Q: How does a small protein hold on to a helical surface where greasy side chains lie among charged and polar ones? The target is a carboxymuconolactone decarboxylase-like domain-containing protein from the Nitrospinae/Tectomicrobia group.

Target sequence: MQKPPFIEALEKNAPELLPDAAKNVDFLNADTALPAKVKLLMAAMVDAIKSHPDGVKALVGMARQKGASEDEIKDTLRVVLAMDGMPGFVTATAAYQ

Starting 63-residue minibinder: SGWSKSSLLILAVMLYDYSGNEDAAELIRDVDNAEDDDEAYDILIEFLEEHGMDKLAEEVKSR

A model of the two together, with the target as the first chain:
């Protein structure tokens, strides 16, 4: 199996720029300036726009665990529909899978 | 480990977003379906090592 090409390039040429995965995970999962549920829904919108339905399902599920209501999830999907249209919106419906 | 299942799931999503690789999409599903933190950890570590991401695997193990 192949490691992602960008990881290989960073490991070879600029290892100090590899993402600090633990810190990024902790940031998304914590209440900071924004509640964790809000940041997780924002991340789910990014995945919807990128056509990553498995990411949408996972991130919305985690947002629910952090207290996101179904109305808050609907608002998130409406933002995707408003800004990206049907392609992002179709992917965003993975929130209900 | 010092990782919860939810934290490992976020990491799996980040790996998918970084690569766009369908193997990473399967990782998300496998971690999400894990029964507990230890199973999720083992799934994630095995994925990293099988894909040659040894530095990231060591970062995860060091927590």
């Amino acid at each position: 199996m192949q490691k992602p090409p960008f990881i290989e390039a960073l490991e070879k040429n600029a290892p100090e720029l590899l993402p600090d995965a633990a810190k990024n995970v902790d940031f998304l999962n914590a209440d900071t300036a924004l509640p964790a549920k809000v940041k997780l829904l924002m991340a789910a919108m990014v995945d919807a726009i990128k056509s990553h339905p498995d990411g949408v399902k996972a991130l919305v599920g985690m947002a629910r665990q952090k207290g996101a209501s179904e109305d808050e999830i609907k608002d998130t999907l409406r933002v995707v529909l408003a800004m990206d249209g049907m392609p992002g919106f179709v992917t965003a419906t993975a929130a209900y899978q | 480990s010092g990782w919860s299942k939810s934290s490992l799931l976020i990491l799996a999503v980040m790996l998918y977003d970084y690569s766009g690789n369908e193997d990473a999409a399967e990782l998300i599903r496998d971690v999400d379906n894990a029964e507990d933190d230890d199973e999720a950890y083992d799934i994630l570590i095995e994925f990293l090592e099988e894909h040659g991401m040894d530095k990231l695997a060591e970062e995860v193990k060091s927590r």

A: It has to cover the nonpolar patches while giving polar groups a partner or access to water. Here the binder's first helix lays Ile10, Leu11 and Met14 around the target's Val25, while its second offers Arg29 to the target's Asp54. All structures and outcomes here come from comparing computed predictions, not from measurement.

Q: If the binder carries Leu11Phe/Ile28Phe, does predicted binding get stronger?

A: No, it is predicted to weaken. Leu11 originally rests on the target's Val25 and Ile28 on its Asp54. The variant has no reliable placement, perhaps because one or both rings are too bulky.

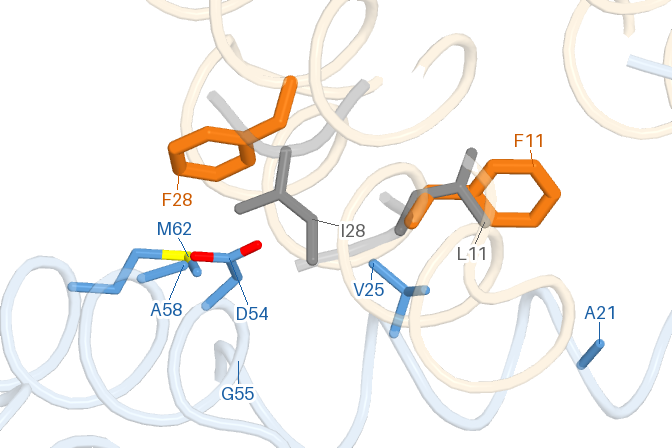
Leu11Phe/Ile28Phe is shown near the target's Val25 and Asp54, with old side chains gray, new ones orange and target residues blue. Dashes in these pictures mark polar contacts in a single prediction; some don't hold up in repeat predictions, and the text doesn't count them.

Q: Would Met14Ser/Lys55Asn tighten or loosen the modelled grip?

A: Loosen it greatly. Met14 covers the target's Asn24 and Val25, whereas Lys55 only grazes the surface. Losing methionine's reach is a plausible cause, but the new contacts cannot be modelled with confidence.

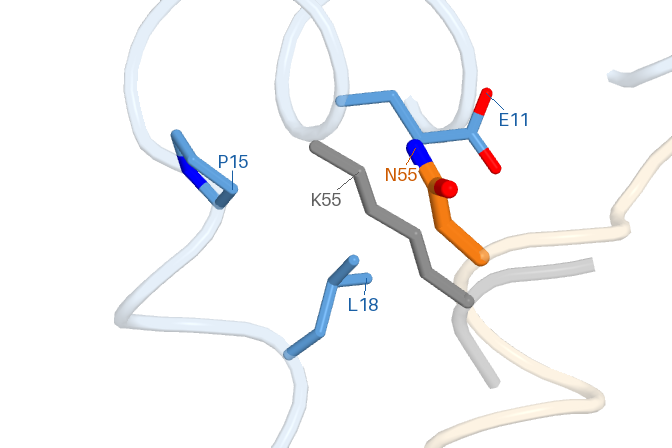
Lys55Asn is shown beside the target's Glu11, Pro15 and Leu18.

Q: Does Ser19Met/Ile28Asp make it bind better?

A: No, it is predicted to bind worse. Ser19 starts against the target's Pro4, and Ile28 against its Asp54. The variant's position is uncertain, though two neighboring aspartates could repel each other.

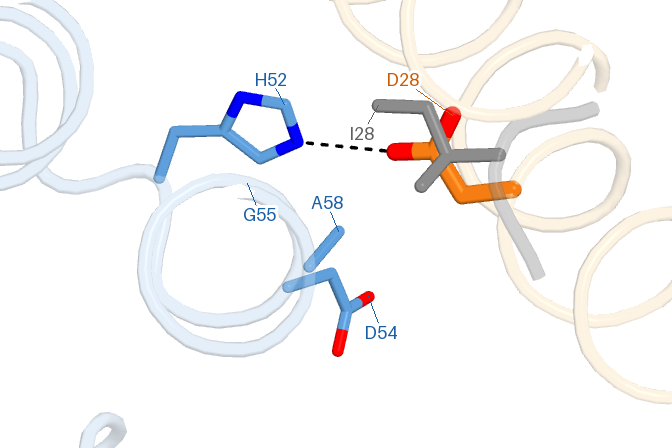
Ile28Asp is shown near the target's His52 and Asp54.

Q: Is Glu50Asn/Lys55Arg/Leu56Phe affinity-enhancing, affinity-reducing or neutral?

A: Neutral, by prediction. Arg55 and Phe56 turn glancing contacts into packing on the target's Leu18 and Ile7 respectively, and position 50 still only brushes its Met1. Binder Asp17 loses a backbone hydrogen bond with the target's Lys50, possibly offsetting those gains. The starting sequence remains the working design.

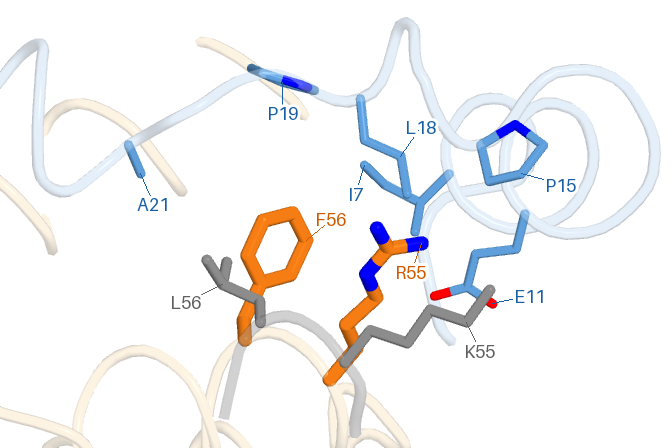
Lys55Arg/Leu56Phe is shown with the target's Ile7 and Leu18.

Q: Is Met14Asp/Ala25Gln likely to gain or lose affinity?

A: It is expected to lose a great deal. Ala25 scarcely reaches the target's Asp54, while Met14 lies on its Asn24 and Val25. No dependable complex emerges, but burying a charge where methionine sits would probably be costly.

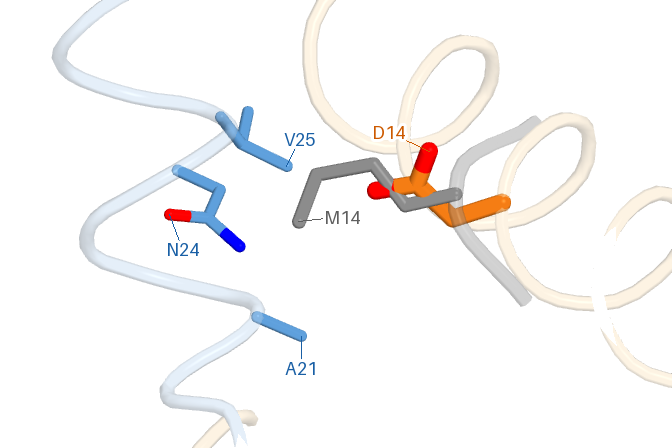
Met14Asp is shown against the target's Ala21, Asn24 and Val25.

Q: Is the effect of Ser6Leu/Asp17Lys/Gly52Asp on computed affinity enhancing, neutral or detrimental?

A: Strongly detrimental. Asp17 sits near the target's like-charged Asp47, which makes lysine look attractive, but it also hydrogen-bonds with the target's His52 and Lys50. Gly52 has a backbone hydrogen bond with the target's Lys3, and Ser6 makes little contact. With the variant's placement unresolved, any of the edits could be responsible.

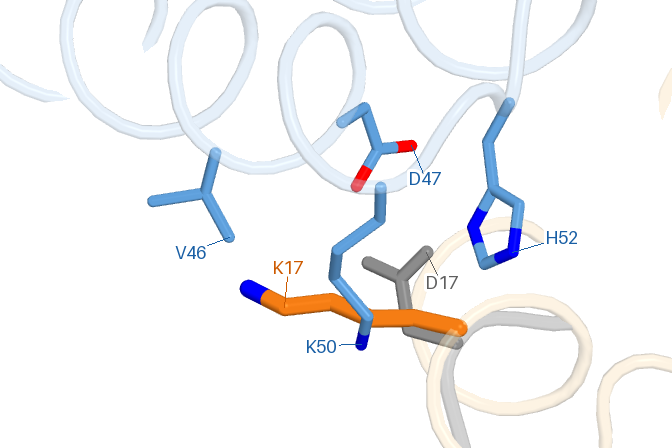
Asp17Lys, laid onto the earlier design's pose, is shown near the target's Asp47, Lys50 and His52.

Q: Would Leu11Ile/Met14Ala/Asp23Asn strengthen binding?

A: No, predicted binding weakens. Leu11 and Met14 share the target's Val25, and Asp23 skims its Met1. The new arrangement is unclear. Serine, aspartate and alanine at position 14 all accompany losses, suggesting that the long nonpolar side chain matters, although none is tested alone.

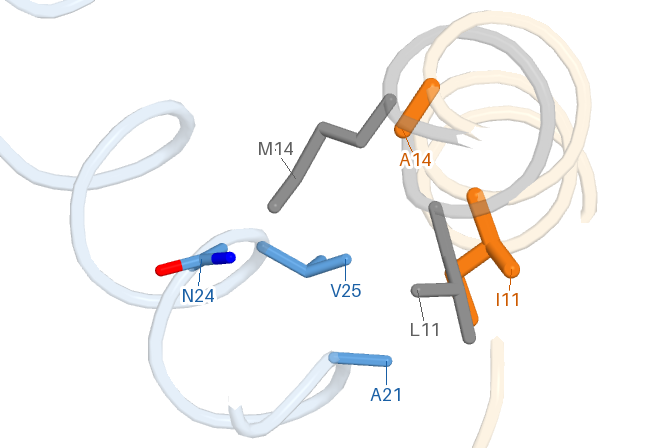
Leu11Ile/Met14Ala is shown around the target's Asn24 and Val25.

Q: Would Val13Arg/Gly52Arg tighten or loosen the grip?

A: Loosen it, according to the prediction. Val13 fits against the target's Gly55 and Leu59, and Gly52 bonds through the backbone with its Lys3. Arginine might crowd the first spot or strain the loop at the second, but there is no trustworthy structure to check.

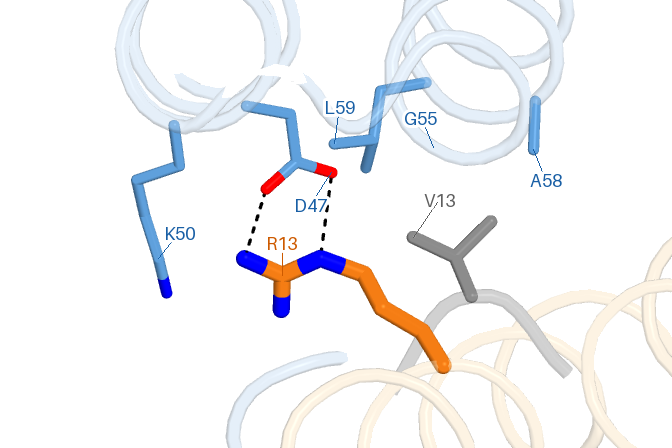
Val13Arg is shown near the target's Asp47, Gly55 and Leu59.

Q: Does Tyr18Trp/Lys55Phe improve binding?

A: Yes, predicted binding goes up. Trp18 keeps tyrosine's contacts with the target's Phe6 and Pro19 and adds its Ala21. Where lysine hardly engages, Phe55 settles on the target's Ile7, Leu18 and Pro19. Binder Met14 also gains the target's Ala21, and binder Glu59 its Ala22. Fuller coverage of this nonpolar patch probably helps, and both edits enter the working design.

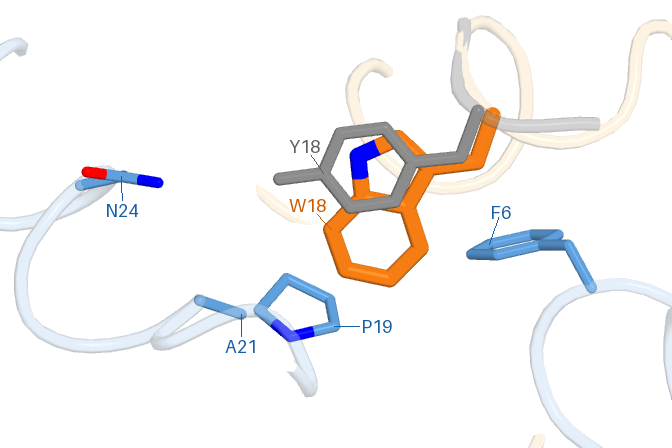
Tyr18Trp is shown with the target's Phe6, Pro19 and Ala21.

Q: Would you class Val13Phe/His51Tyr as affinity-enhancing, affinity-reducing or neutral?

A: Sharply affinity-reducing, as modelled. Val13 faces the target's Gly55 and Leu59, while His51 meets its Met1 and Lys3. The variant finds no convincing fit. Taken with the arginine result, this hints at limited room around position 13.

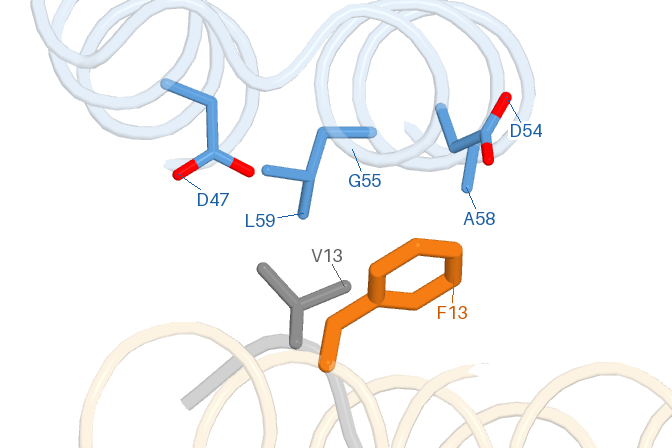
Val13Phe is shown facing the target's Gly55, Ala58 and Leu59.

Q: Is Ile28Val/His51Phe likely to gain or lose affinity?

A: It is predicted to gain. Val28 still leans on the target's Asp54 and Phe51 on its Met1, though the backbone hydrogen bond with its Lys3 drops out. These contacts do not explain the improvement. Both edits are carried forward.

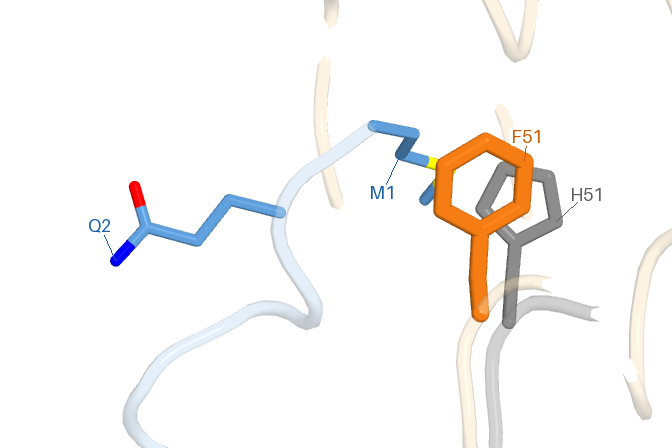
His51Phe is shown beside the target's Met1 and Gln2.

Q: Is Ser7Gly/Asp32Asn enhancing, neutral or detrimental for predicted affinity?

A: Enhancing. Gly7 gives up serine's hydrogen bond to the target's Asn29, while Asn32 rests on its Ala58, which aspartate only skirts. A neutral amide may suit that methyl group better than a charge does, but the edits cannot be separated. The working design takes both.

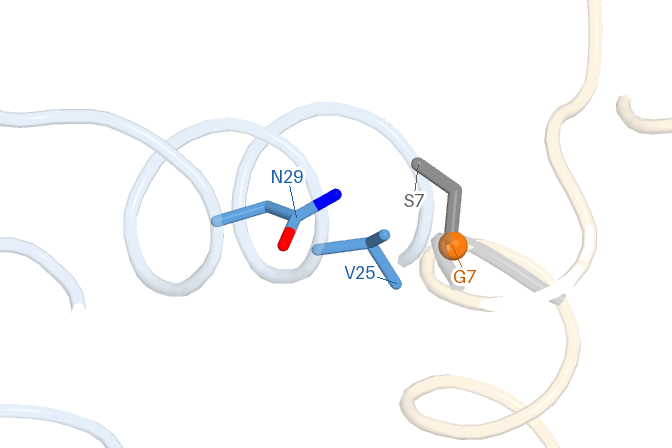
Ser7Gly is shown near the target's Val25 and Asn29.

Q: If the binder carries Ser6Met/Ser19Thr, does binding get stronger?

A: Yes, it is expected to. Ser6, which by now hydrogen-bonds to the target's Asn29, gives way to a methionine spanning its Asn29, Met62, Gln65 and Lys66. Thr19 firms up a faint contact with the target's Pro4, and binder Asp17 gains a backbone hydrogen bond with its Lys50. The broader packing may outweigh the lost serine bond. Both edits stay.

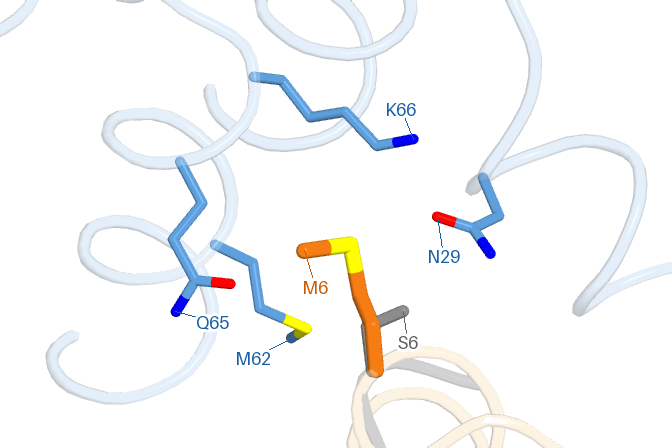
Ser6Met is shown among the target's Asn29, Met62, Gln65 and Lys66.

Q: Would Met6Asp/Glu59Tyr tighten or loosen the computed grip?

A: Loosen it. Of methionine's target partners, Asp6 keeps only Met62. Tyr59 touches the target's Ala22 but lacks glutamate's hydrogen bonds to the backbone of its Ala21 and Ala22. Packing also shifts at binder Trp3, Met14 and Trp18. Removing a like charge near the target's Asp20 apparently does not repay the losses.

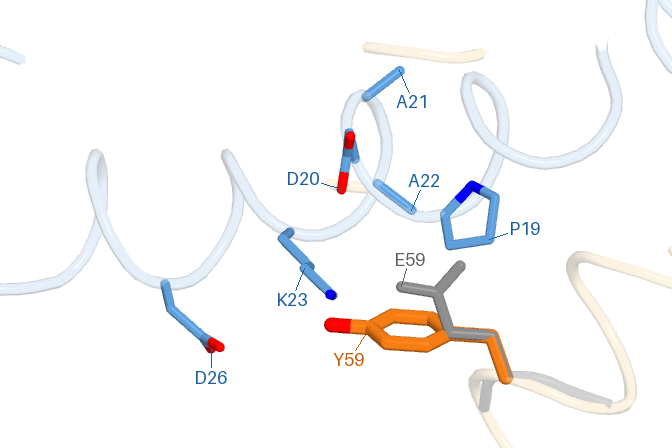
Glu59Tyr is shown beside the target's Asp20, Ala21 and Ala22.

Q: Does Ala25His/Phe51Val make it bind better?

A: No, it is predicted to bind far worse. His25 adds packing and a hydrogen bond at the target's Asp54, but binder Arg29 loses its packing there. Val51 still reaches the target's Met1, with a smaller side chain. Competition between His25 and Arg29, or the missing ring, could account for the drop.

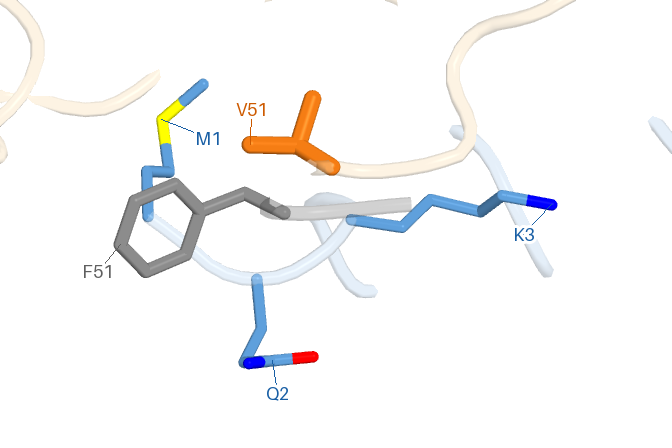
Phe51Val is shown with the target's Met1, Gln2 and Lys3.

Q: Is Asn21Thr/Asp36Ser/Ala57Leu affinity-enhancing, affinity-reducing or neutral?

A: Affinity-enhancing, in the prediction. Thr21 lies on the target's Met1 just as asparagine does, and positions 36 and 57 have no consistent target contact before or after. Binder Tyr16 gains the target's Asp54 and Gly55, while binder Thr19 leaves its Pro4. The cause is unclear and may be indirect. All three edits are kept.

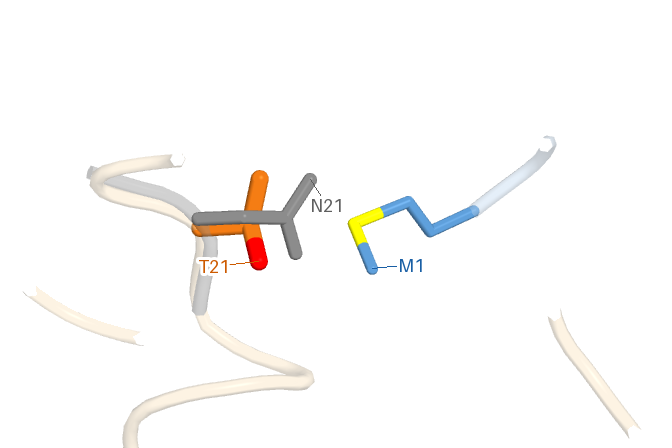
Asn21Thr is shown next to the target's Met1.

Q: Which design comes out best overall?

A: The one carrying Ser6Met/Ser7Gly/Tyr18Trp/Ser19Thr/Asn21Thr/Ile28Val/Asp32Asn/Asp36Ser/His51Phe/Lys55Phe/Ala57Leu. It is predicted to bind far better than the start, with a confidently modelled interface.

Final sequence: SGWSKMGLLILAVMLYDWTGTEDAAELVRDVNNAESDDEAYDILIEFLEEFGMDFLLEEVKSR

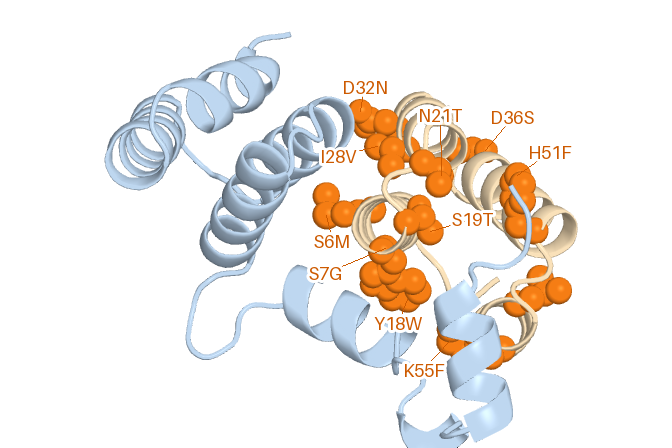
The whole final complex is shown with the target pale blue, the binder pale orange and side chains that differ from the start as orange spheres.

Q: What does this target want from a binder?

A: The predictions favor a largely nonpolar face on the binder's first helix. Leu9, Ile10 and Leu11 cover the region around the target's Val25 and Met62, supported by long, flexible methionines at binder positions 6 and 14 and a compact valine at 13. They also favor aromatic side chains at binder positions 18, 51 and 55, over the target's Met1, Phe6, Ile7, Leu18 and Pro19.

The favored design keeps its polar anchors too: binder Asp17 with the target's Lys50 and His52, binder Glu59 with the target's backbone, and salt bridges from binder Arg29 and Arg63 to the target's Asp54 and Asp26 respectively.

Because the edits come in groups, advice on any single position is an inference. The predictions lean against bulk at binder position 13, short side chains at 14, aspartate at 6, phenylalanine or aspartate at 28, and replacing a hydrogen-bonding acid merely because a like charge lies nearby.